# Side-chain fit between a minibinder and an *Actinomadura* head-tail adaptor protein

The site on this head-tail adaptor protein from *Actinomadura* posed a problem of shape. Its short helix, strands and loops were rich in aliphatic residues, glycine and proline, leaving a 73-residue minibinder little charge to pair with. All structures and outcomes described here were computed, and none was tested by experiment.

Target sequence: MGNPVGAVMGLLAATLGPDSLTVIQPGPTDAHGDPAGPDARALVAGCQVQPAGSTENNDSGDTVTTRMRVYAPAYAPVTATSRIEWNTLPWDVEGEPQVWPGPTGAPHHMEFVIVRTTG

Starting binder: SLPFFNFENMTEEDFKYLVKAIRELKKEEPNLSKQQKLFIISMLEVFSEKLKDTMKDKDILKMAKEIIEELRR

Backbone model:
């Protein structure tokens, strides 16, 4: 490891933006599919959330799917089964989160898409 | 410019290093911004939760909790 204070300063400098989100991992279920324990919740600060498009489905007239791209610190405990609370709304993770090494050797970031359907 | 942390396999030694580094940072940078404090809090909470049942050095978990409480003031 290098200089420990410099390592933390680098992590702080690598924060991607001002957004915070809550990562929710569903709790376990029993053999009947009923809840058997609480969800796990973790706040992740230092994220950036950007629009990634919206799709309106006109077959029934009213469904909108909104996608946001999230850049998060690499330590974020996000998996494909996670749910996200952001902007006071619930979102699902779409696909697998990707962890990227930084081109400068800085702590890496995680990238994933969150989706919400309304209608 | 930064050492690489193995976030997928954070060891007890890695977490001990991180907690002690943050304590030293607070001494050197007394005027951390609100966003910097929130980032540190988030990081300590995520790793404290991951390691709570396996960490043998309970003093490090206590130190992390104390740092979190100080930063929330």

Each mutant was made from the incumbent, the best design so far, and compared with it. The starting design held that role first, although it could not be placed on the target with confidence.

## The binder's N-terminal loop and first two helices

Leu2→Tyr + Ser42→Tyr scored below the incumbent. The substitutions put aromatic rings in the N-terminal loop and helix 2, but the binder still lacked a reliable placement, so no contact could account for the decline.

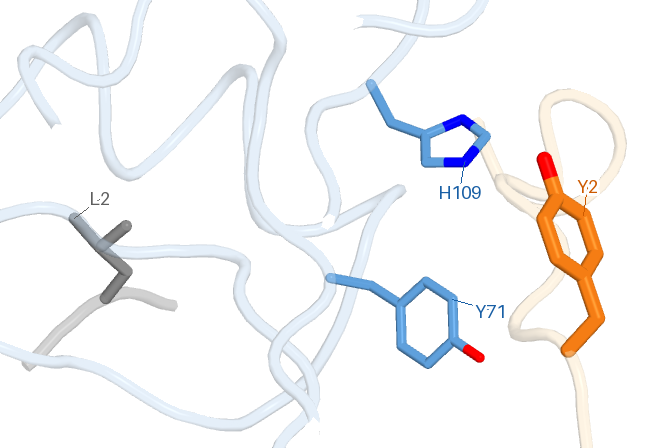
Leu2→Tyr near target Tyr71 and His109, with the old binder overlaid on the new pose; in the close-ups, old side chains are gray, new ones orange and target residues blue. These views use one predicted model apiece and draw its polar contacts as dashes; only those that persist from model to model count as bonds in the text.

Phe7→Tyr + Ile22→Lys was predicted to destabilize the complex. It added a hydroxyl to a loop ring and replaced a hydrophobic side chain in helix 1 with a charged one. The binding mode remained unresolved.

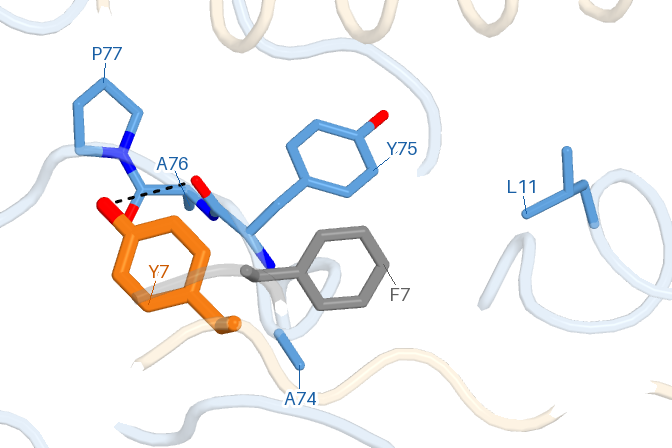
Phe7→Tyr with target Leu11, Ala74, Tyr75 and Pro77.

Ala21→Leu + Glu28→Gln scored about level with the incumbent, which was retained. Adding bulk and removing a charge along helix 1 did not settle the binder on the target.

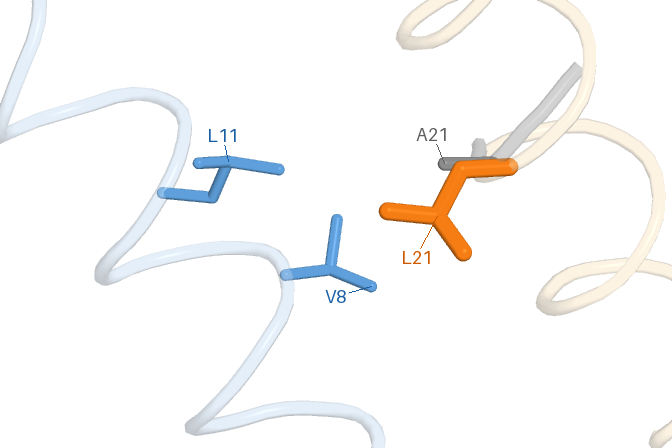
Ala21→Leu near target Val8 and Leu11, with the old binder overlaid on the new pose.

Glu28→Asp + Leu38→Phe scored lower than the starting design. A shorter acid in helix 1 and a ring in helix 2 left the placement uncertain and the loss unexplained.

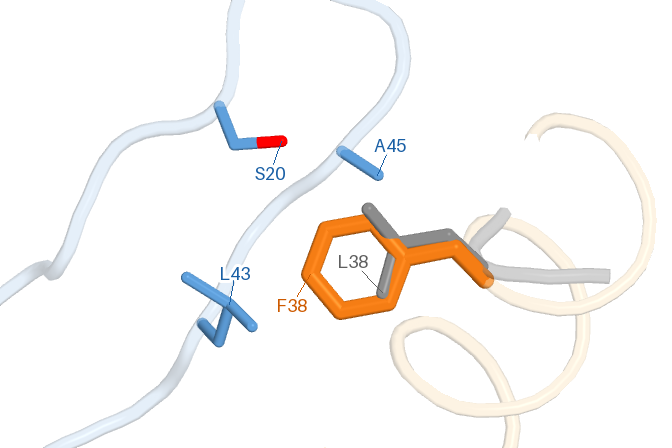
Leu38→Phe with target Ser20, Leu43 and Ala45.

For Ser1→Tyr + Gln35→Met, the prediction was a less stable complex. Both the N-terminus and the start of helix 2 became more hydrophobic, yet no defined interface emerged.

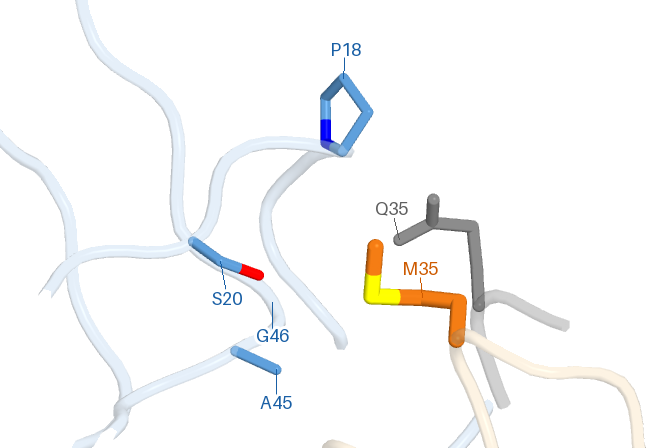
Gln35→Met with target Pro18, Ser20, Ala45 and Gly46.

Ser42→Met + Lys50→Tyr, both in helix 2, scored below the incumbent. The docking was again uncertain. This was the second unfavorable pair to enlarge Ser42, although neither isolated that substitution.

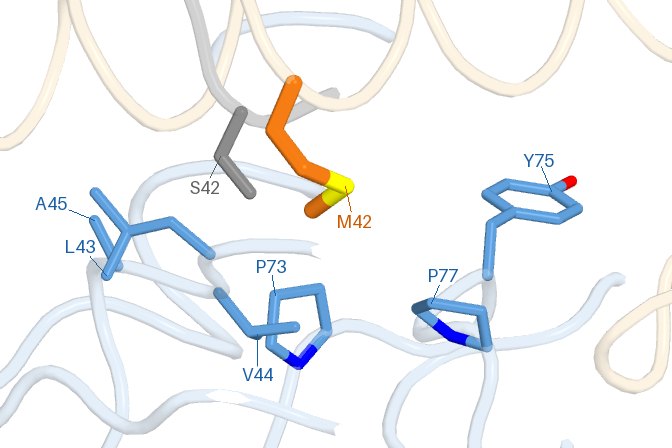
Ser42→Met with target Leu43, Val44, Ala45 and Tyr75.

## The surface around target Tyr75

Phe7→Pro + Val46→Leu was predicted to stabilize the complex greatly and became the incumbent. The binder now adopted a well-defined pose, with its loop residue Pro7 against target Tyr75 and its helix 2 residue Leu46 against target Tyr75 and Pro77. Proline restricts a loop's backbone and stacks well on aromatic rings, while leucine reaches further than valine and suits a helix better. Either effect could have helped, and their shares could not be separated.

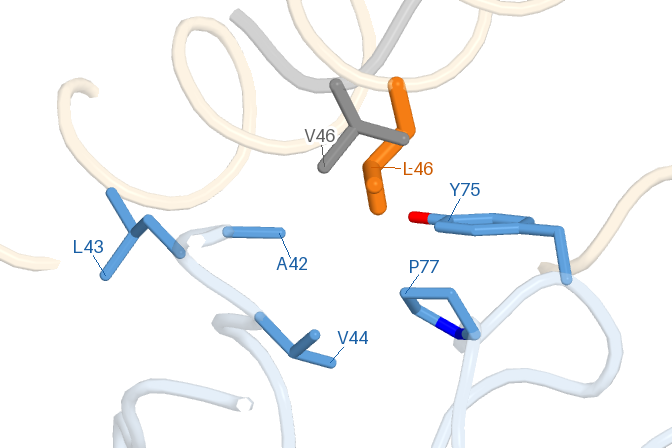
Val46→Leu with target Leu43, Val44, Tyr75 and Pro77.

## The loop after binder helix 1

Glu29→Phe scored far below the new incumbent. The glutamate, in the loop between helices 1 and 2, had made no persistent contact with the target, yet with phenylalanine the pose became unreliable. Direct contacts did not explain this, though an exposed ring may have favored another loop conformation.

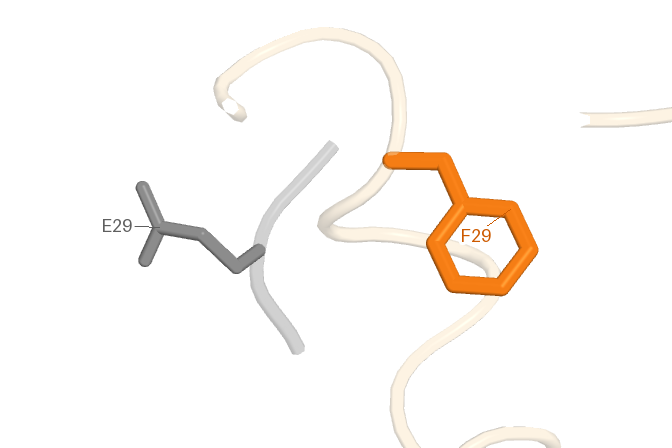
Glu29→Phe, overlaid on the earlier pose, with no target residue close enough to be drawn.

Met10→Ile + Glu29→Arg scored above the incumbent and replaced it. Binder position 10, in the N-terminal loop, had no lasting target contact before or after. Arg29 grazed target Met9, which the glutamate had not done, and binder Glu8 gained a contact with target Pro107. Arginine's reach or a shift in the N-terminal loop might have contributed, but neither substitution was tested alone.

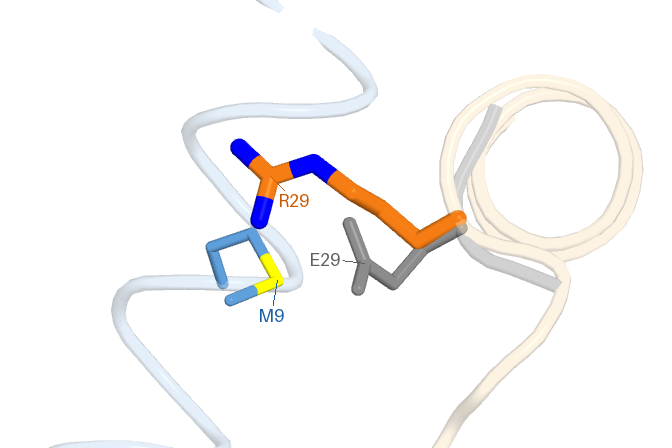
Glu29→Arg with target Met9.

Arg29→Phe was predicted to destabilize the complex severely. The light touch on target Met9 seemed too small a loss to explain why the whole placement became doubtful. Phenylalanine had now fared badly against both an acid and a base, suggesting that this loop position suited a flexible, polar side chain of either charge.

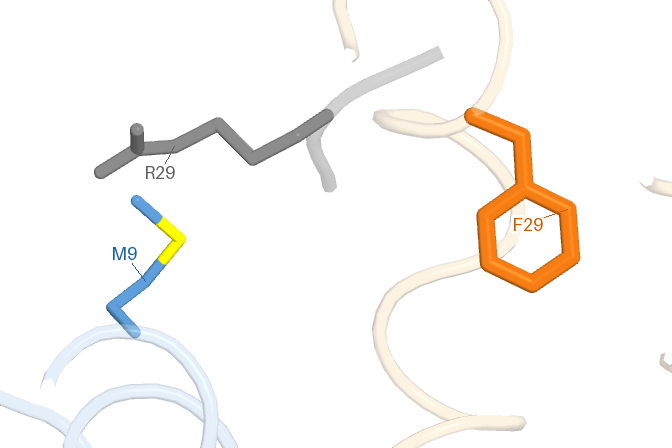
Arg29→Phe, overlaid on the earlier pose, with target Met9.

## Binder helix 2 and the patch around target Leu11

Phe39→Lys + Ile41→Val scored far below the incumbent, and the defined pose was lost. In helix 2, binder Phe39 had nestled against target Leu11, Leu12, Thr15, Ala45 and Gly46, whereas Ile41 had only brushed target Leu43. Exchanging a broad ring for a charge on that largely nonpolar patch was the likelier cause, although the pairing left this unproven.

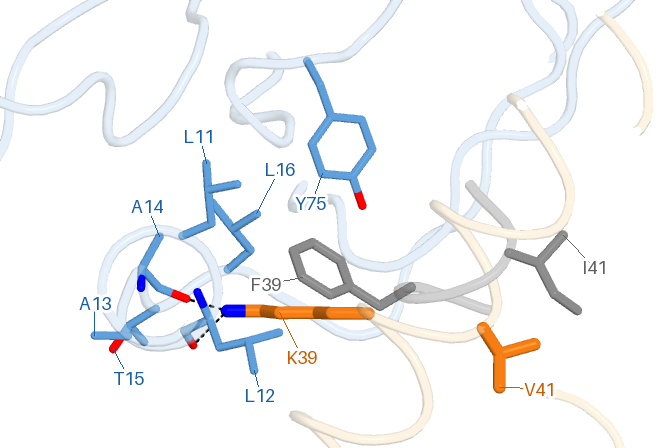
Phe39→Lys + Ile41→Val with target Leu11, Leu12, Thr15 and Tyr75.

## The binder's N-terminal loop and target Pro107

Glu8→Ile was predicted to destabilize the complex sharply. The binder's glutamate had rested on target Pro107, but the isoleucine mutant had no dependable pose. A hydrophobic residue might have been expected to suit a proline neighbor, so the old contact offered little explanation.

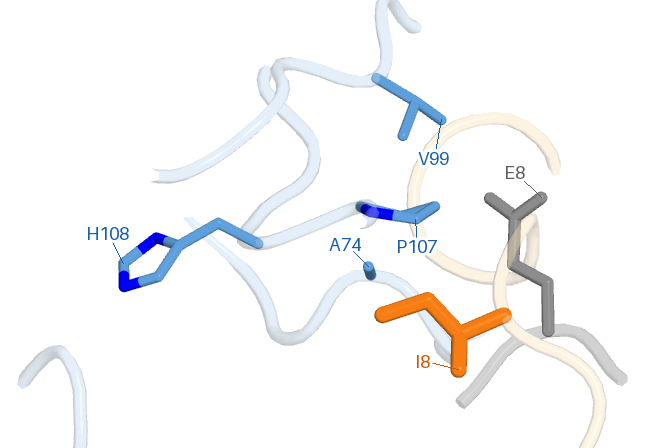
Glu8→Ile, overlaid on the earlier pose, with target Ala74, Val99, Pro107 and His108.

Glu8→Leu scored above the incumbent and was carried forward. Leu8 kept the contact with target Pro107 and added target Ala74, although binder Pro7 lost its contact with target Tyr75. Since leucine and isoleucine are isomers, hydrophobicity alone could not account for the difference. Isoleucine branches at the β-carbon, next to the backbone, whereas glutamate and leucine do not. The loop probably could not accommodate that early branch, while leucine supplied nonpolar surface further out.

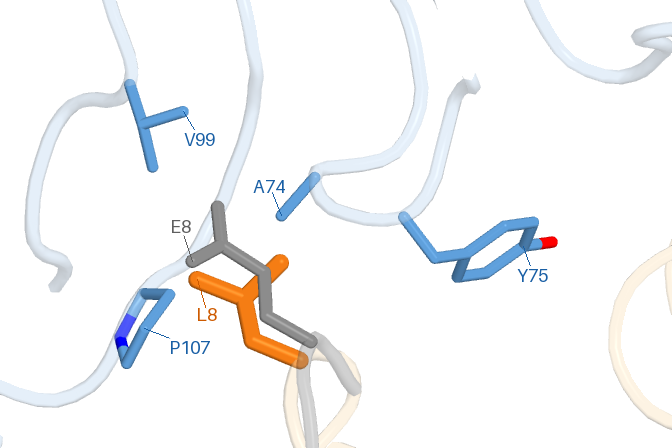
Glu8→Leu with target Ala74, Tyr75, Val99 and Pro107.

## The target's N-terminal helix and Pro18

Leu25→Phe + Glu45→Gln left predicted stability essentially unchanged and was not kept. In binder helix 1, Leu25 had lain against target Val5, Val8 and Met9, and the larger ring also reached Leu12. Position 45 in helix 2 skimmed target Leu43 as either acid or amide. Meanwhile, binder Tyr17 lost its hydrogen bond to the backbone of target Met1, which may have offset the extra packing.

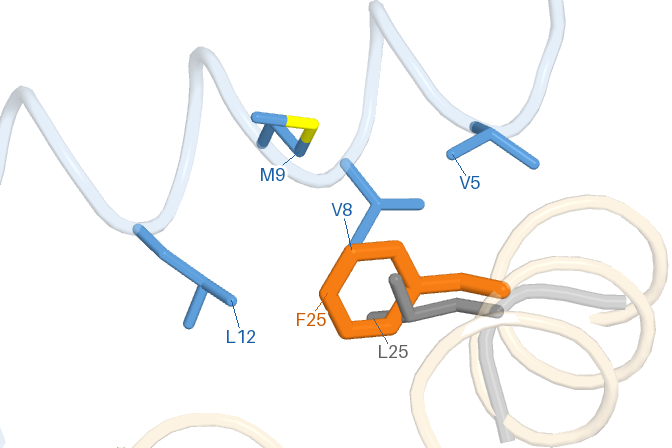
Leu25→Phe with target Val5, Val8, Met9 and Leu12.

Phe5→Ser + Ile22→Val scored far below the incumbent. Binder Phe5, in the N-terminal loop, had covered target Leu11, and Ile22, in helix 1, had met target Val8. With both shortened, the binder could no longer be placed reliably. Loss of nonpolar packing along the target helix was a plausible cause, but it could not be assigned to one position.

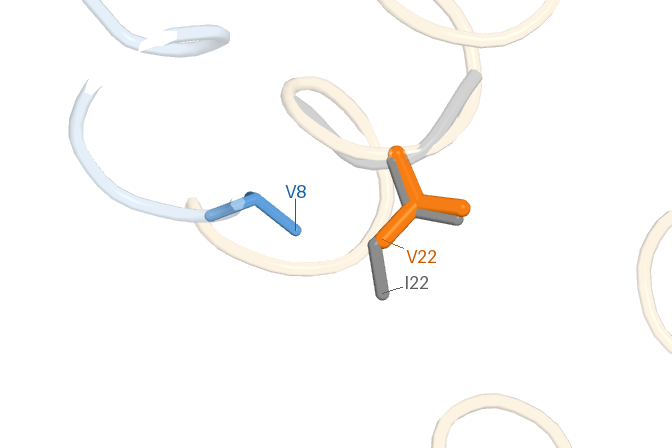
Ile22→Val, overlaid on the earlier pose, with target Val8.

Gln35→Arg scored on a par with the incumbent, which stayed in place. Both side chains lay against target Pro18 from the start of binder helix 2, presumably through their methylene groups, so the added charge brought no evident benefit. Elsewhere, binder Pro7 regained target Tyr75, while binder Tyr17 lost its hydrogen bond to target Met1.

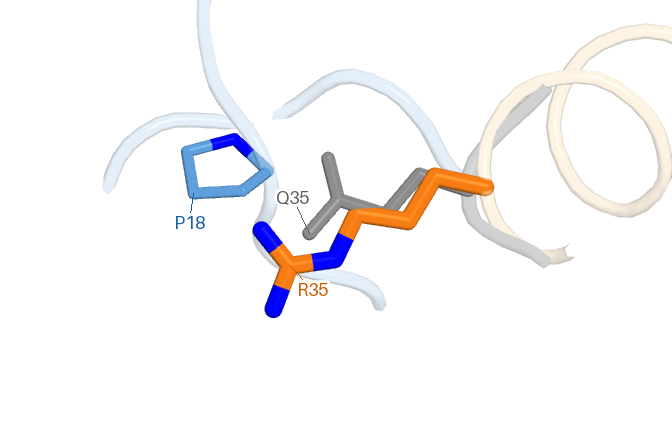
Gln35→Arg with target Pro18.

## The interface as a whole

The best design was the Glu8→Leu mutant, carrying Phe7→Pro + Glu8→Leu + Met10→Ile + Glu29→Arg + Val46→Leu. It scored far above the starting design, and its interface was predicted with confidence.

Final binder: SLPFFNPLNITEEDFKYLVKAIRELKKERPNLSKQQKLFIISMLELFSEKLKDTMKDKDILKMAKEIIEELRR

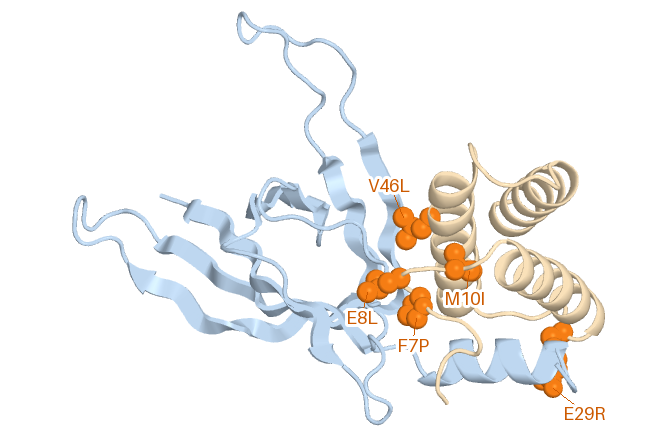
The final complex, with the target in pale blue, the binder in pale orange and side chains that differ from the start as orange spheres.

The predictions favored nonpolar coverage of two target surfaces. Along the target's N-terminal helix, the binder placed aromatic Phe4 and Phe5 on Leu11, aliphatic Ile22 and Leu25 on Val8, and Phe39 across Leu11, Leu12 and the neighboring Ala45 and Gly46. Around target Tyr75, it used hydrophobic Met43, Leu46 and Phe47, while its Pro7 lay on target Ala74 and its Leu8 bridged target Ala74 and Pro107.

The modelled hydrogen bonds went to the target's backbone, from binder Tyr17 to Met1 and from binder Ser42 to Leu43 and Ala45. That close approach to a strand argued for keeping position 42 small and polar. Binder position 35 accepted either glutamine or arginine.

The clearest substitutions to avoid were β-branched isoleucine at binder position 8 and phenylalanine at 29, where a flexible, polar residue was favored. On the weaker evidence of paired substitutions, the predictions also disfavored a charge at 39 and smaller side chains at 5 and 22.